Interviewer: An aspartate sits in a loop of our target, a DUF2147 domain-containing protein from Hyphomicrobiales, with an antibody Fv modelled around it.

The target is: MNRRTSFLLAFPLAAAPGLAEASELAGVWARGDGKARVLVEQCGDDLCATNVWVRPGTRNERVGDTLVMDVDPVGPSRYEGRARDVRRGLTYSMEISLDGAAMETRGCILGKLICRSANWTSLN

The starting design is: VH: EVQLVQSGAEVKKPGASVKVSCKASGYTFTRYKMHWVRQAPGQGLEWIGYIRLSRGSITYRRKFQGRVTMTADTSTSTVYMELSSLRSEDTAVYYCARAGRGIYLYDYLDYWGQGTLVTVSS VL: DVQVTQSPSSLSASVGDRVTITCRSSQSVNRYGLPLLVSWYLHKPGKAPQLLIYETSNRASGVPDRFSGSGSGTDFTLTISSLQPEDFATYYCQQDYHGRFTFGQGTKVEIK

Co-folded model of the target and the binder:
């Protein structure tokens, strides 16, 4: 016998969907090129990805480099929005996909004319 | 067309609570933050807080922490603000306002509800 | 928390006048060292506030080009180049510090 006969529509929106989706991006991620590890955590109303380790000899990256991500879920384990590189002052479009412990990020400028992708593995 | 339509005026006694609603239309409800701002008679605009609907995160002005509760119902595209333990100085017009966000990632209030007068009198 | 202070608190002006309102912030950068910016609103009694300028210098959609915003650091200015009858109102600046808003005290522009 199915138990679908009494179901209230009173879901607390603020507790369930947004928090669950935001928390799957949180944590420490290793970039697939082996050159950086980032901590993703909530920062104000955004998510911040902060370099917590950079492989010695890596150019143009520093521990403490921060990306402020203004992203929202657009589907299961998919996020879209904008990101601002704090040190360089650049804002670009951002797409994020998760598949288990794997994450792919794609950042674009100039109306998505110039894009860069990266793959990440969760370290937690 | 973006519209924010608020519930009607309320008269309350000190110590009571009030719950103001704000129904949104004309845009994707969950993609924007909703702020609440009030103006007491003869005073300026006072920010109360916001809810980020995409993630369910909420921030209150510290002055209101413990007395204000913001909630939302995505099925009706409606946000609510409840203020408890009302005092006479809470008499004000209460506005909901949608936040847009510029290229530098700063918020601004681009669409406003018509306002709800809440009168707290003994 | 960032404070913003508006001046003057009120002014009297005639139609056609150039009006300048200032907003001063208690700090110039956010916690990441990025410049803080302001927005400007117009408010008339009995009506909802109206966005005029966002991120210091961008006019909101439908706002006449007699309204302009400028500034940097801690000092920001709203200018009305030629005051019109519909511009007699109270003006507010607003700052966003990591999601927390602060409004200036307001500037009432009255007919002379």
């Amino acid at each position: 016998m199915n138990r679908r006969t009494s179901f209230l529509l009173a879901f607390p929106l603020a507790a369930a969907p947004g928090l669950a989706e935001a928390s799957e991006l949180a944590g420490v991620w290793a970039r697939g090129d082996g050159k950086a590890r980032v901590l993703v955590e909530q920062c104000g109303d955004d998510l911040c990805a902060t370099n917590v380790w950079v492989r010695p000899g890596t150019r143009n990256e520093r521990v403490g480099d921060t990306l402020v991500m203004d992203v929202d879920p657009v589907g299961p384990s998919r996020y879209e929005g904008r990101a601002r590189d704090v040190r360089r002052g650049l804002t670009y479009s951002m797409e994020i996909s998760l598949d288990g412990a794997a994450m792919e990020t794609r950042g674009c400028i100039l109306g998505k004319l110039i894009c860069r992708s990266a793959n990440w593995t969760s370290l937690n | 067309e973006v519209q924010l339509v608020q519930s009607g005026a309320e008269v309350k006694k000190p110590g009571a609570s009030v719950k103001v609603s704000c129904k949104a239309s004309g845009y994707t409800f969950t993609r924007y933050k909703m702020h609440w701002v009030r103006q007491a008679p003869g005073q300026g605009l006072e920010w109360i807080g916001y809810i980020r609907l995409s993630r369910g995160s909420i921030t209150y002005r510290r002055k209101f922490q413990g007395r204000v509760t913001m909630t939302a119902d995505t099925s009706t595209s409606t946000v609510y603000m409840e203020l408890s333990s009302l005092r006479s100085e809470d008499t004000a017009v209460y506005y909901c306002a949608r936040a847009g966000r510029g290229i530098y990632l700063y918020d601004y209030l681009d669409y406003w509800g018509q306002g709800t007068l809440v009168t707290v009198s003994s | 928390d960032v404070q913003v202070t508006q001046s003057p608190s009120s002014l009297s002006a005639s139609v056609g006048d150039r009006v300048t309102i200032t907003c001063r912030s208690s700090q110039s950068v956010n916690r990441y060292g990025l410049p803080l910016l302001v927005s400007w609103y117009l408010h008339k009694p009995g009506k909802a506030p109206q966005l005029l300028i966002y991120e210091t210098s961008n006019r909101a959609s439908g706002v006449p080009d007699r309204f302009s915003g400028s500034g940097s650091g801690t000092d920001f200015t709203l200018t009305i180049s030629s005051l019109q009858p519909e511009d007699f109102a109270t003006y507010y600046c607003q700052q966003d510090y990591h999601g927390r808003f602060t409004f200036g005290q307001g500037t009432k522009v009255e007919i002379k």

How do they meet?

Designer: These structures and binding effects are model predictions, so experiments might show something different. Numbering runs sequentially along each chain, without an antibody scheme.

That aspartate is target Asp45, surrounded by VH Lys33, Tyr50, Arg52, Arg55 and Ser57. VH arginines also form salt bridges with target Asp46, Asp70 and Asp72. CDR-H3 lies along target Arg82, Arg84 and Thr91, while VL Tyr32 rests on target Cys48, Val68 and Val86.

Interviewer: VH Ile51, in CDR-H2, has no lasting contact with the target. Is binding gained or reduced with tryptophan in place of Ile51?

Designer: Neither; predicted binding is about the same. The pose shifts, but tryptophan finds no steady contact either, so isoleucine stays.

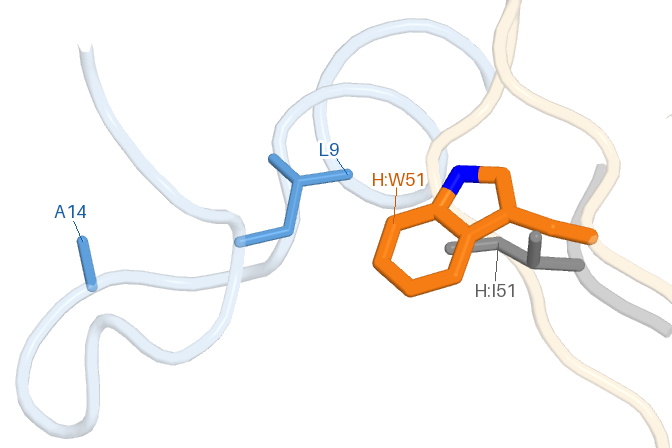
Tryptophan (orange) in place of VH Ile51 (gray), with target Leu9 and Ala14 (blue). In every panel, a dashed line is a polar contact in that particular model; the text goes by what most predictions agree on, which may be fewer bonds.

Interviewer: VH Ile58, in the same loop, also lacks a steady contact. What would you expect from threonine in place of Ile58?

Designer: Expect much weaker binding. The mutant has no reliable pose. Contacts don't explain this, though a smaller, polar side chain may give less support to the loop facing target Asp45.

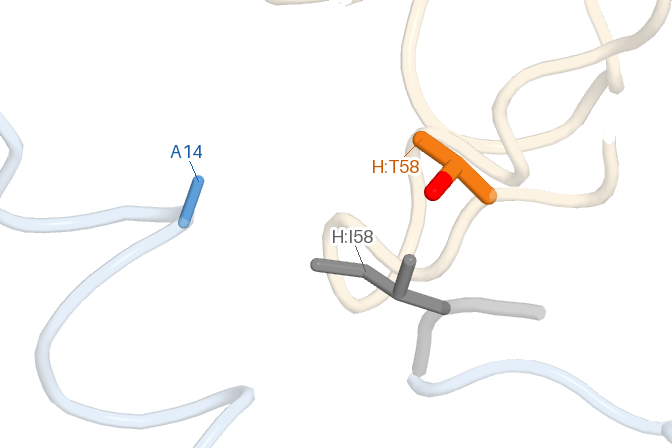
Threonine in place of VH Ile58, with target Ala14.

Interviewer: VH Arg55 hydrogen-bonds to the backbone of target Asp45. I'm worried proline in place of Arg55 might wreck binding. Should I be?

Designer: Yes, binding is predicted to worsen sharply, and the binder's placement becomes uncertain. Proline cannot donate that hydrogen bond, and its ring may also distort CDR-H2.

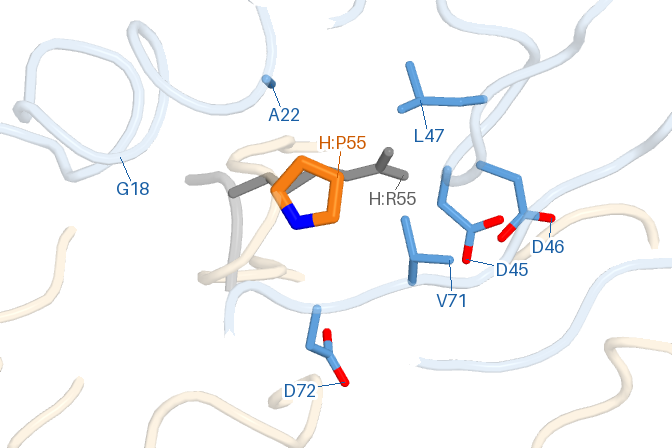
Proline in place of VH Arg55, with target residues including Asp45, Asp46, Val71 and Asp72.

Interviewer: In CDR-H3, the backbone of VH Gly102 hydrogen-bonds to target Arg82. Does tryptophan in place of Gly102 cost us anything?

Designer: Yes, much of the predicted binding is lost, and no convincing pose emerges. The loop may need glycine's small size or flexibility to lie against the target strand.

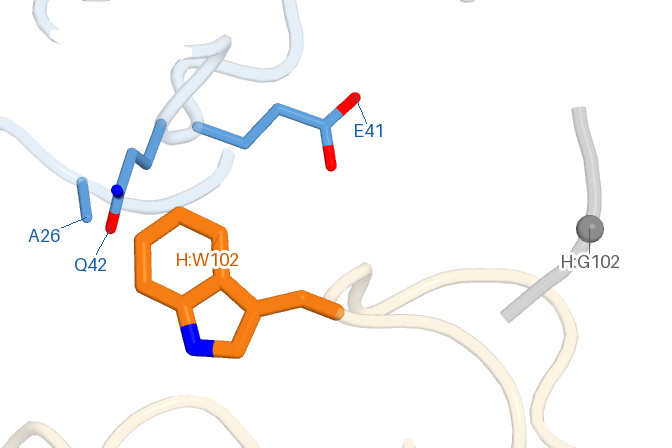
Tryptophan in place of VH Gly102, with the old binder overlaid on the new pose and target Ala26, Glu41 and Gln42.

Interviewer: VL Leu36, in CDR-L1, makes no consistent target contact. Explain briefly how tyrosine in place of Leu36 changes binding.

Designer: It boosts predicted binding, making this the best design so far. Tyrosine has no steady contact either, but the pose shifts. VL Leu34 gains packing against target Val68, VL Tyr32 leaves target Val68 and Val86, and VH Arg52 loses its hydrogen bond to the backbone of target Val71. The benefit is probably indirect, perhaps through how CDR-L1 sits. Tyr36 carries forward.

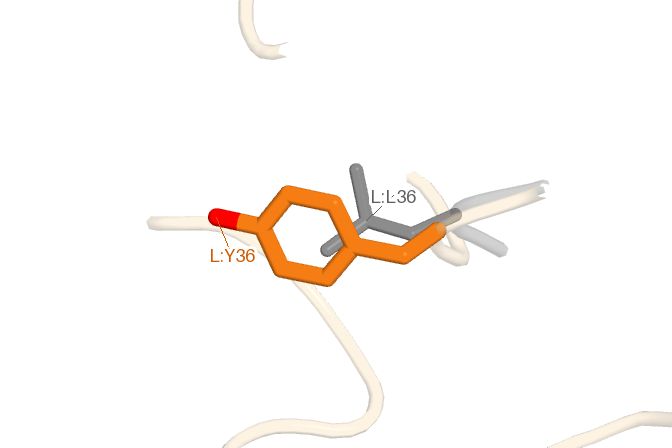
Tyrosine in place of VL Leu36, with the old binder overlaid on the new pose.

Interviewer: VL Arg100, in CDR-L3, has no regular partner on the target. Is binding gained or reduced with proline in place of Arg100?

Designer: Greatly reduced in the prediction, against the best design so far. No dependable pose remains. Lost contacts at this position can't account for that, but proline may bend the loop out of a useful shape.

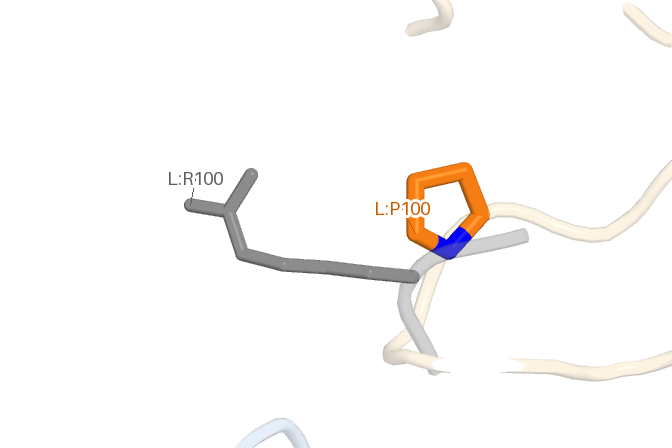
Proline in place of VL Arg100.

Interviewer: VH Gly102 now only grazes target Arg82. What would you expect from isoleucine in place of Gly102?

Designer: Expect far weaker binding, with no trustworthy pose. Branched and aromatic side chains both fare badly here, suggesting that glycine matters for the space or backbone shape it allows, even when its contact is faint.

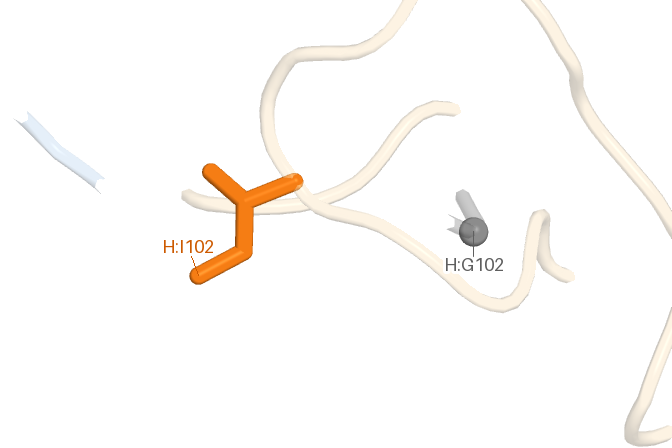
Isoleucine in place of VH Gly102, with the old binder overlaid on the new pose.

Interviewer: VH Tyr104 rests against target Arg84. I'm worried asparagine in place of Tyr104 might wreck binding. Should I be?

Designer: No, it is predicted to enhance it. Asparagine still lies against Arg84 and adds a hydrogen bond to it. The pose shifts, and VH Lys33 gains packing against target Asp45. An amide oxygen suits arginine's hydrogen-bond donors, which may explain the gain. Asn104 joins the best design so far.

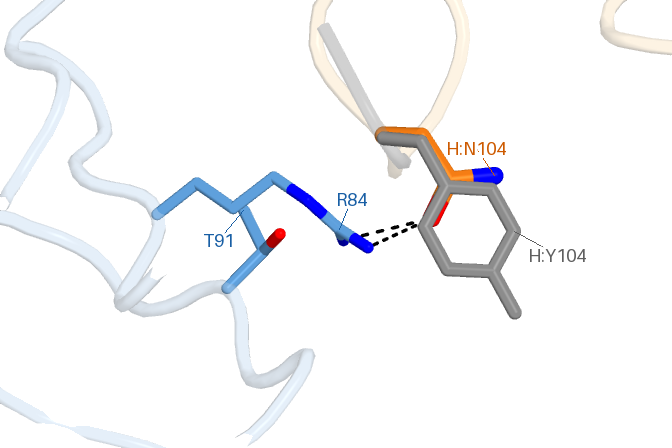
Asparagine in place of VH Tyr104, with target Arg84 and Thr91.

Interviewer: VH Arg55 now forms salt bridges with target Asp45 and Asp72, besides bonding to the Asp45 backbone. Does tyrosine in place of Arg55 cost us anything?

Designer: Yes, predicted binding falls. In a shifted pose, tyrosine lies against target Ala22, Val71, Asp72 and Pro73 and hydrogen-bonds to the Val71 backbone. VH Arg52 gains a salt bridge to target Asp46, but VL His98 loses contacts with target Cys43 and Asp45. The new contacts apparently cannot make up for arginine at this acidic patch, so it stays.

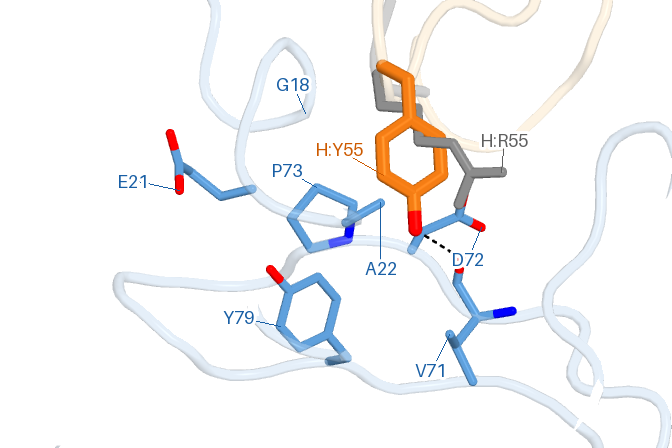
Tyrosine in place of VH Arg55, with target residues including Ala22, Val71, Asp72 and Pro73.

Interviewer: VH Tyr106, in CDR-H3, has no persistent target contact. How does arginine in place of Tyr106 change binding?

Designer: It boosts computed binding, and the replacement is kept. The new arginine sits near target Arg84, where like charges would ordinarily repel, so the contacts don't explain the improvement.

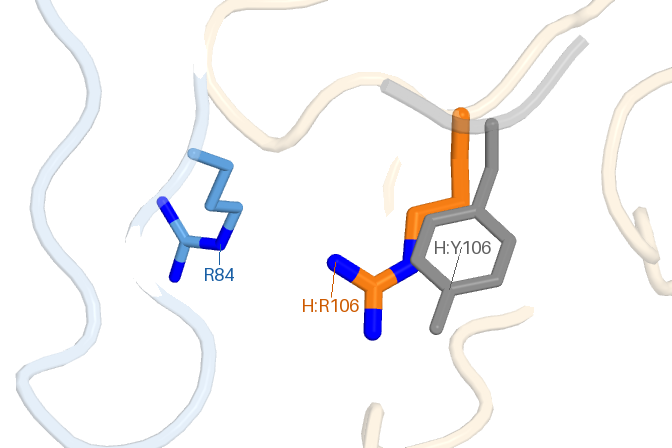
Arginine in place of VH Tyr106, with target Arg84.

Interviewer: VL Gly33 just brushes target Val86. Is binding gained or reduced with serine in place of Gly33?

Designer: Neither; modelled binding is essentially unchanged. Serine touches Val86 just as lightly, so a small side chain seems to fit without adding much. Glycine stays.

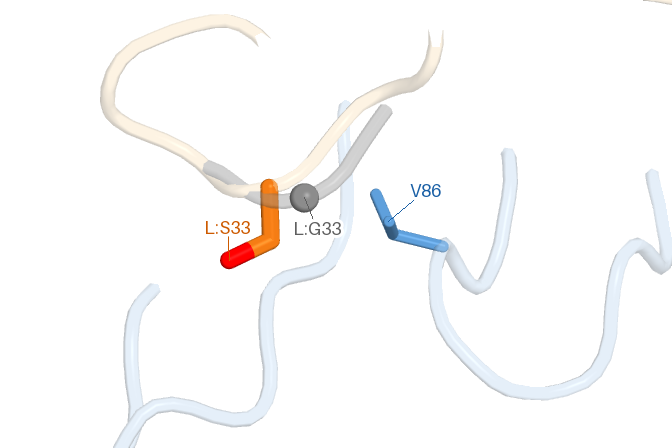
Serine in place of VL Gly33, with target Val86.

Interviewer: VH Tyr50 presses against target Asp45 and hydrogen-bonds to it. What would you expect from histidine in place of Tyr50?

Designer: Expect roughly unchanged binding. Histidine keeps both interactions, although VH Lys33 loses its packing against Asp45. Either ring can donate a hydrogen bond, which is probably what this spot needs. Tyrosine is retained.

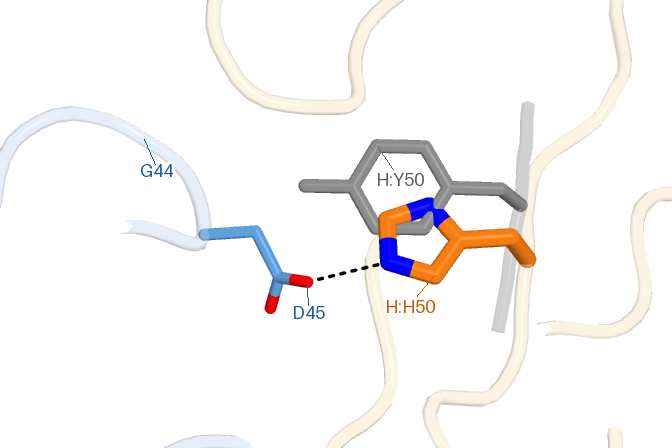
Histidine in place of VH Tyr50, with target Gly44 and Asp45.

Interviewer: VH Leu105 nestles against target Arg82, Ala83, Arg84 and Thr91. Should I worry that glutamine in place of Leu105 might wreck binding?

Designer: Yes, binding is predicted to worsen greatly. Glutamine touches target Val68 and Arg84 and hydrogen-bonds to the Val68 backbone, while VH Arg101 ends up near the like charge of target Arg82. Leucine probably suits the nonpolar parts of this patch, including the arginine stems, better than a polar amide does.

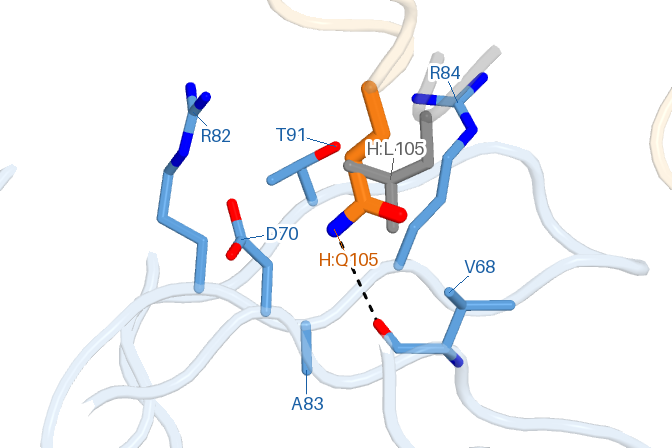
Glutamine in place of VH Leu105, with target Val68, Asp70, Arg82, Ala83, Arg84 and Thr91.

Interviewer: VH Asn104 touches target Arg84 and hydrogen-bonds to it. Does proline in place of Asn104 cost us anything?

Designer: Yes, predicted binding drops steeply, leaving no credible pose. Tyrosine supports a bound pose here without asparagine's side-chain amide, so proline's constrained backbone is probably much of the trouble.

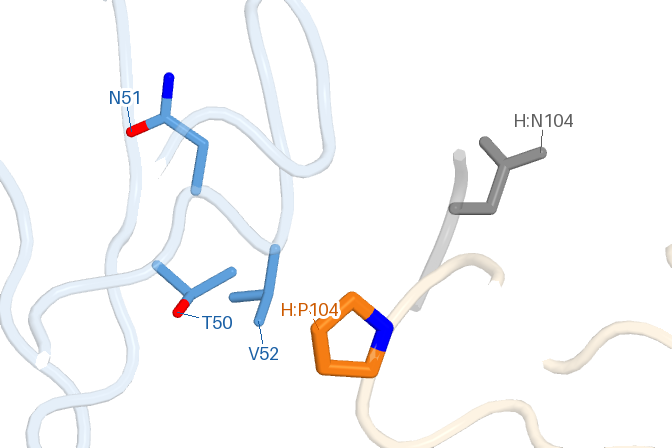
Proline in place of VH Asn104, with the old binder overlaid on the new pose and target Thr50, Asn51 and Val52.

Interviewer: VL His98, in CDR-L3, lies against target Cys43, Gly44, Asp46 and Val68. It hydrogen-bonds to Asp46 and, backbone to backbone, to Asp45. Briefly, how does tyrosine in place of His98 change binding?

Designer: It erodes predicted binding. The pose shifts, and tyrosine keeps only the packing against Cys43 and Gly44. Target Asp45 also loses its hydrogen bond with VH Tyr50 and its salt bridge with VH Arg55. The larger ring may not fit where histidine makes its bonds.

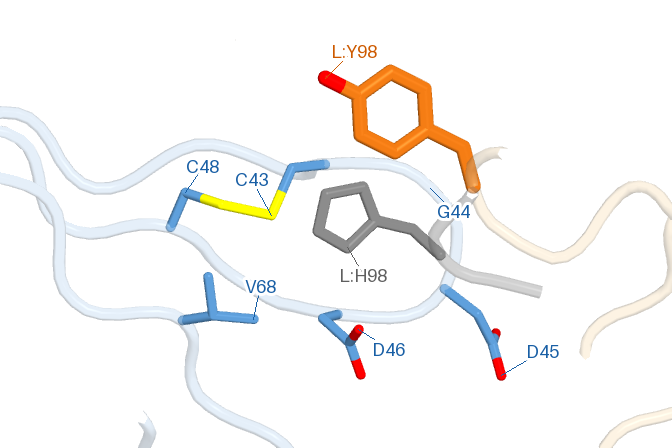
Tyrosine in place of VL His98, with target Cys43, Gly44, Asp45, Asp46, Cys48 and Val68.

Interviewer: So VL His98 stays, bonded to target Asp45 and Asp46. Is binding gained or reduced with serine in place of His98?

Designer: Reduced, by prediction. Serine touches only target Gly44, the pose shifts, and among other rearrangements VL Tyr32 loses a hydrogen bond to target Glu41. With both larger and smaller side chains falling short, histidine seems to offer a useful mix of reach and hydrogen bonding.

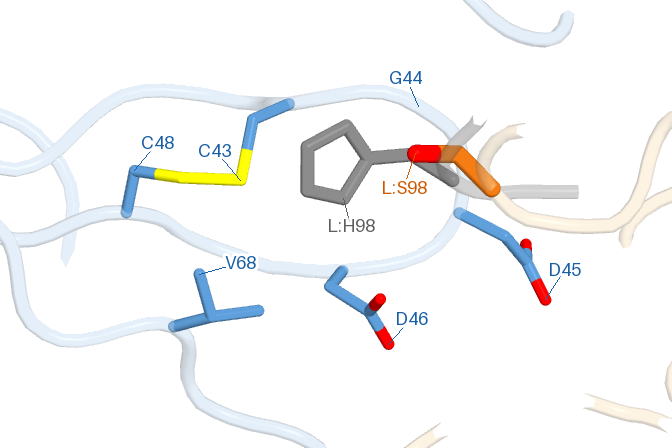
Serine in place of VL His98, with target Cys43, Gly44, Asp45, Asp46, Cys48 and Val68.

Interviewer: Which design comes out best overall?

Designer: The one with tyrosine in place of VL Leu36, asparagine in place of VH Tyr104 and arginine in place of VH Tyr106. It is predicted to bind far better than the start, with a confidently modelled interface.

Its sequence is: VH: EVQLVQSGAEVKKPGASVKVSCKASGYTFTRYKMHWVRQAPGQGLEWIGYIRLSRGSITYRRKFQGRVTMTADTSTSTVYMELSSLRSEDTAVYYCARAGRGINLRDYLDYWGQGTLVTVSS VL: DVQVTQSPSSLSASVGDRVTITCRSSQSVNRYGLPYLVSWYLHKPGKAPQLLIYETSNRASGVPDRFSGSGSGTDFTLTISSLQPEDFATYYCQQDYHGRFTFGQGTKVEIK

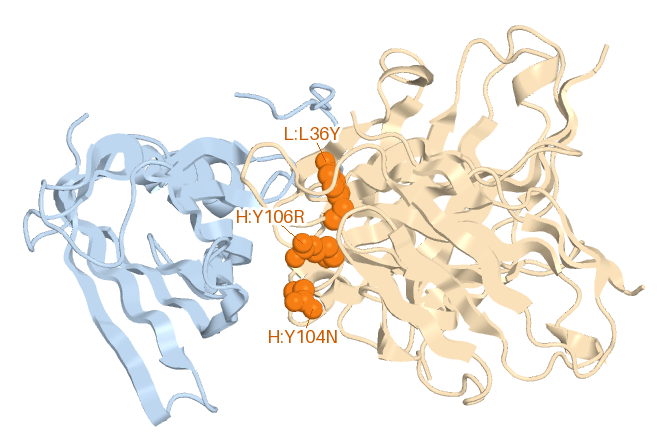
The final complex, with the target pale blue, the binder pale orange and side chains that differ from the start as orange spheres.

Interviewer: What does this target want from a binder?

Designer: The predictions favor positive charges and hydrogen-bond donors around its aspartates. VH Lys33, Arg52 and Arg55 pair with target Asp45, helped by VH Ser57 and a donor ring, tyrosine or histidine, at VH position 50. Between them, VH Arg52, Arg55 and Arg101 also cover target Asp46, Asp70 and Asp72. VL His98 fits the Asp45 loop, while VL Arg31 and Tyr32 engage target Glu41. Several of these positions are never varied, so their roles rest on modelled contacts alone.

Along target Arg82 to Arg84, the predictions favor glycine at VH 102, a small hydrogen-bonding amide at VH 104 and nonpolar leucine at VH 105. They also favor VL Tyr36 and VH Arg106, for reasons the contacts leave unclear.

They disfavor bulk at VH 102, glutamine at VH 105, giving up VH Arg55 or VL His98, and proline at VH 55, VH 104 or VL 100. As VH Ile58 and VL Arg100 suggest, a residue without steady target contact is not necessarily free to change.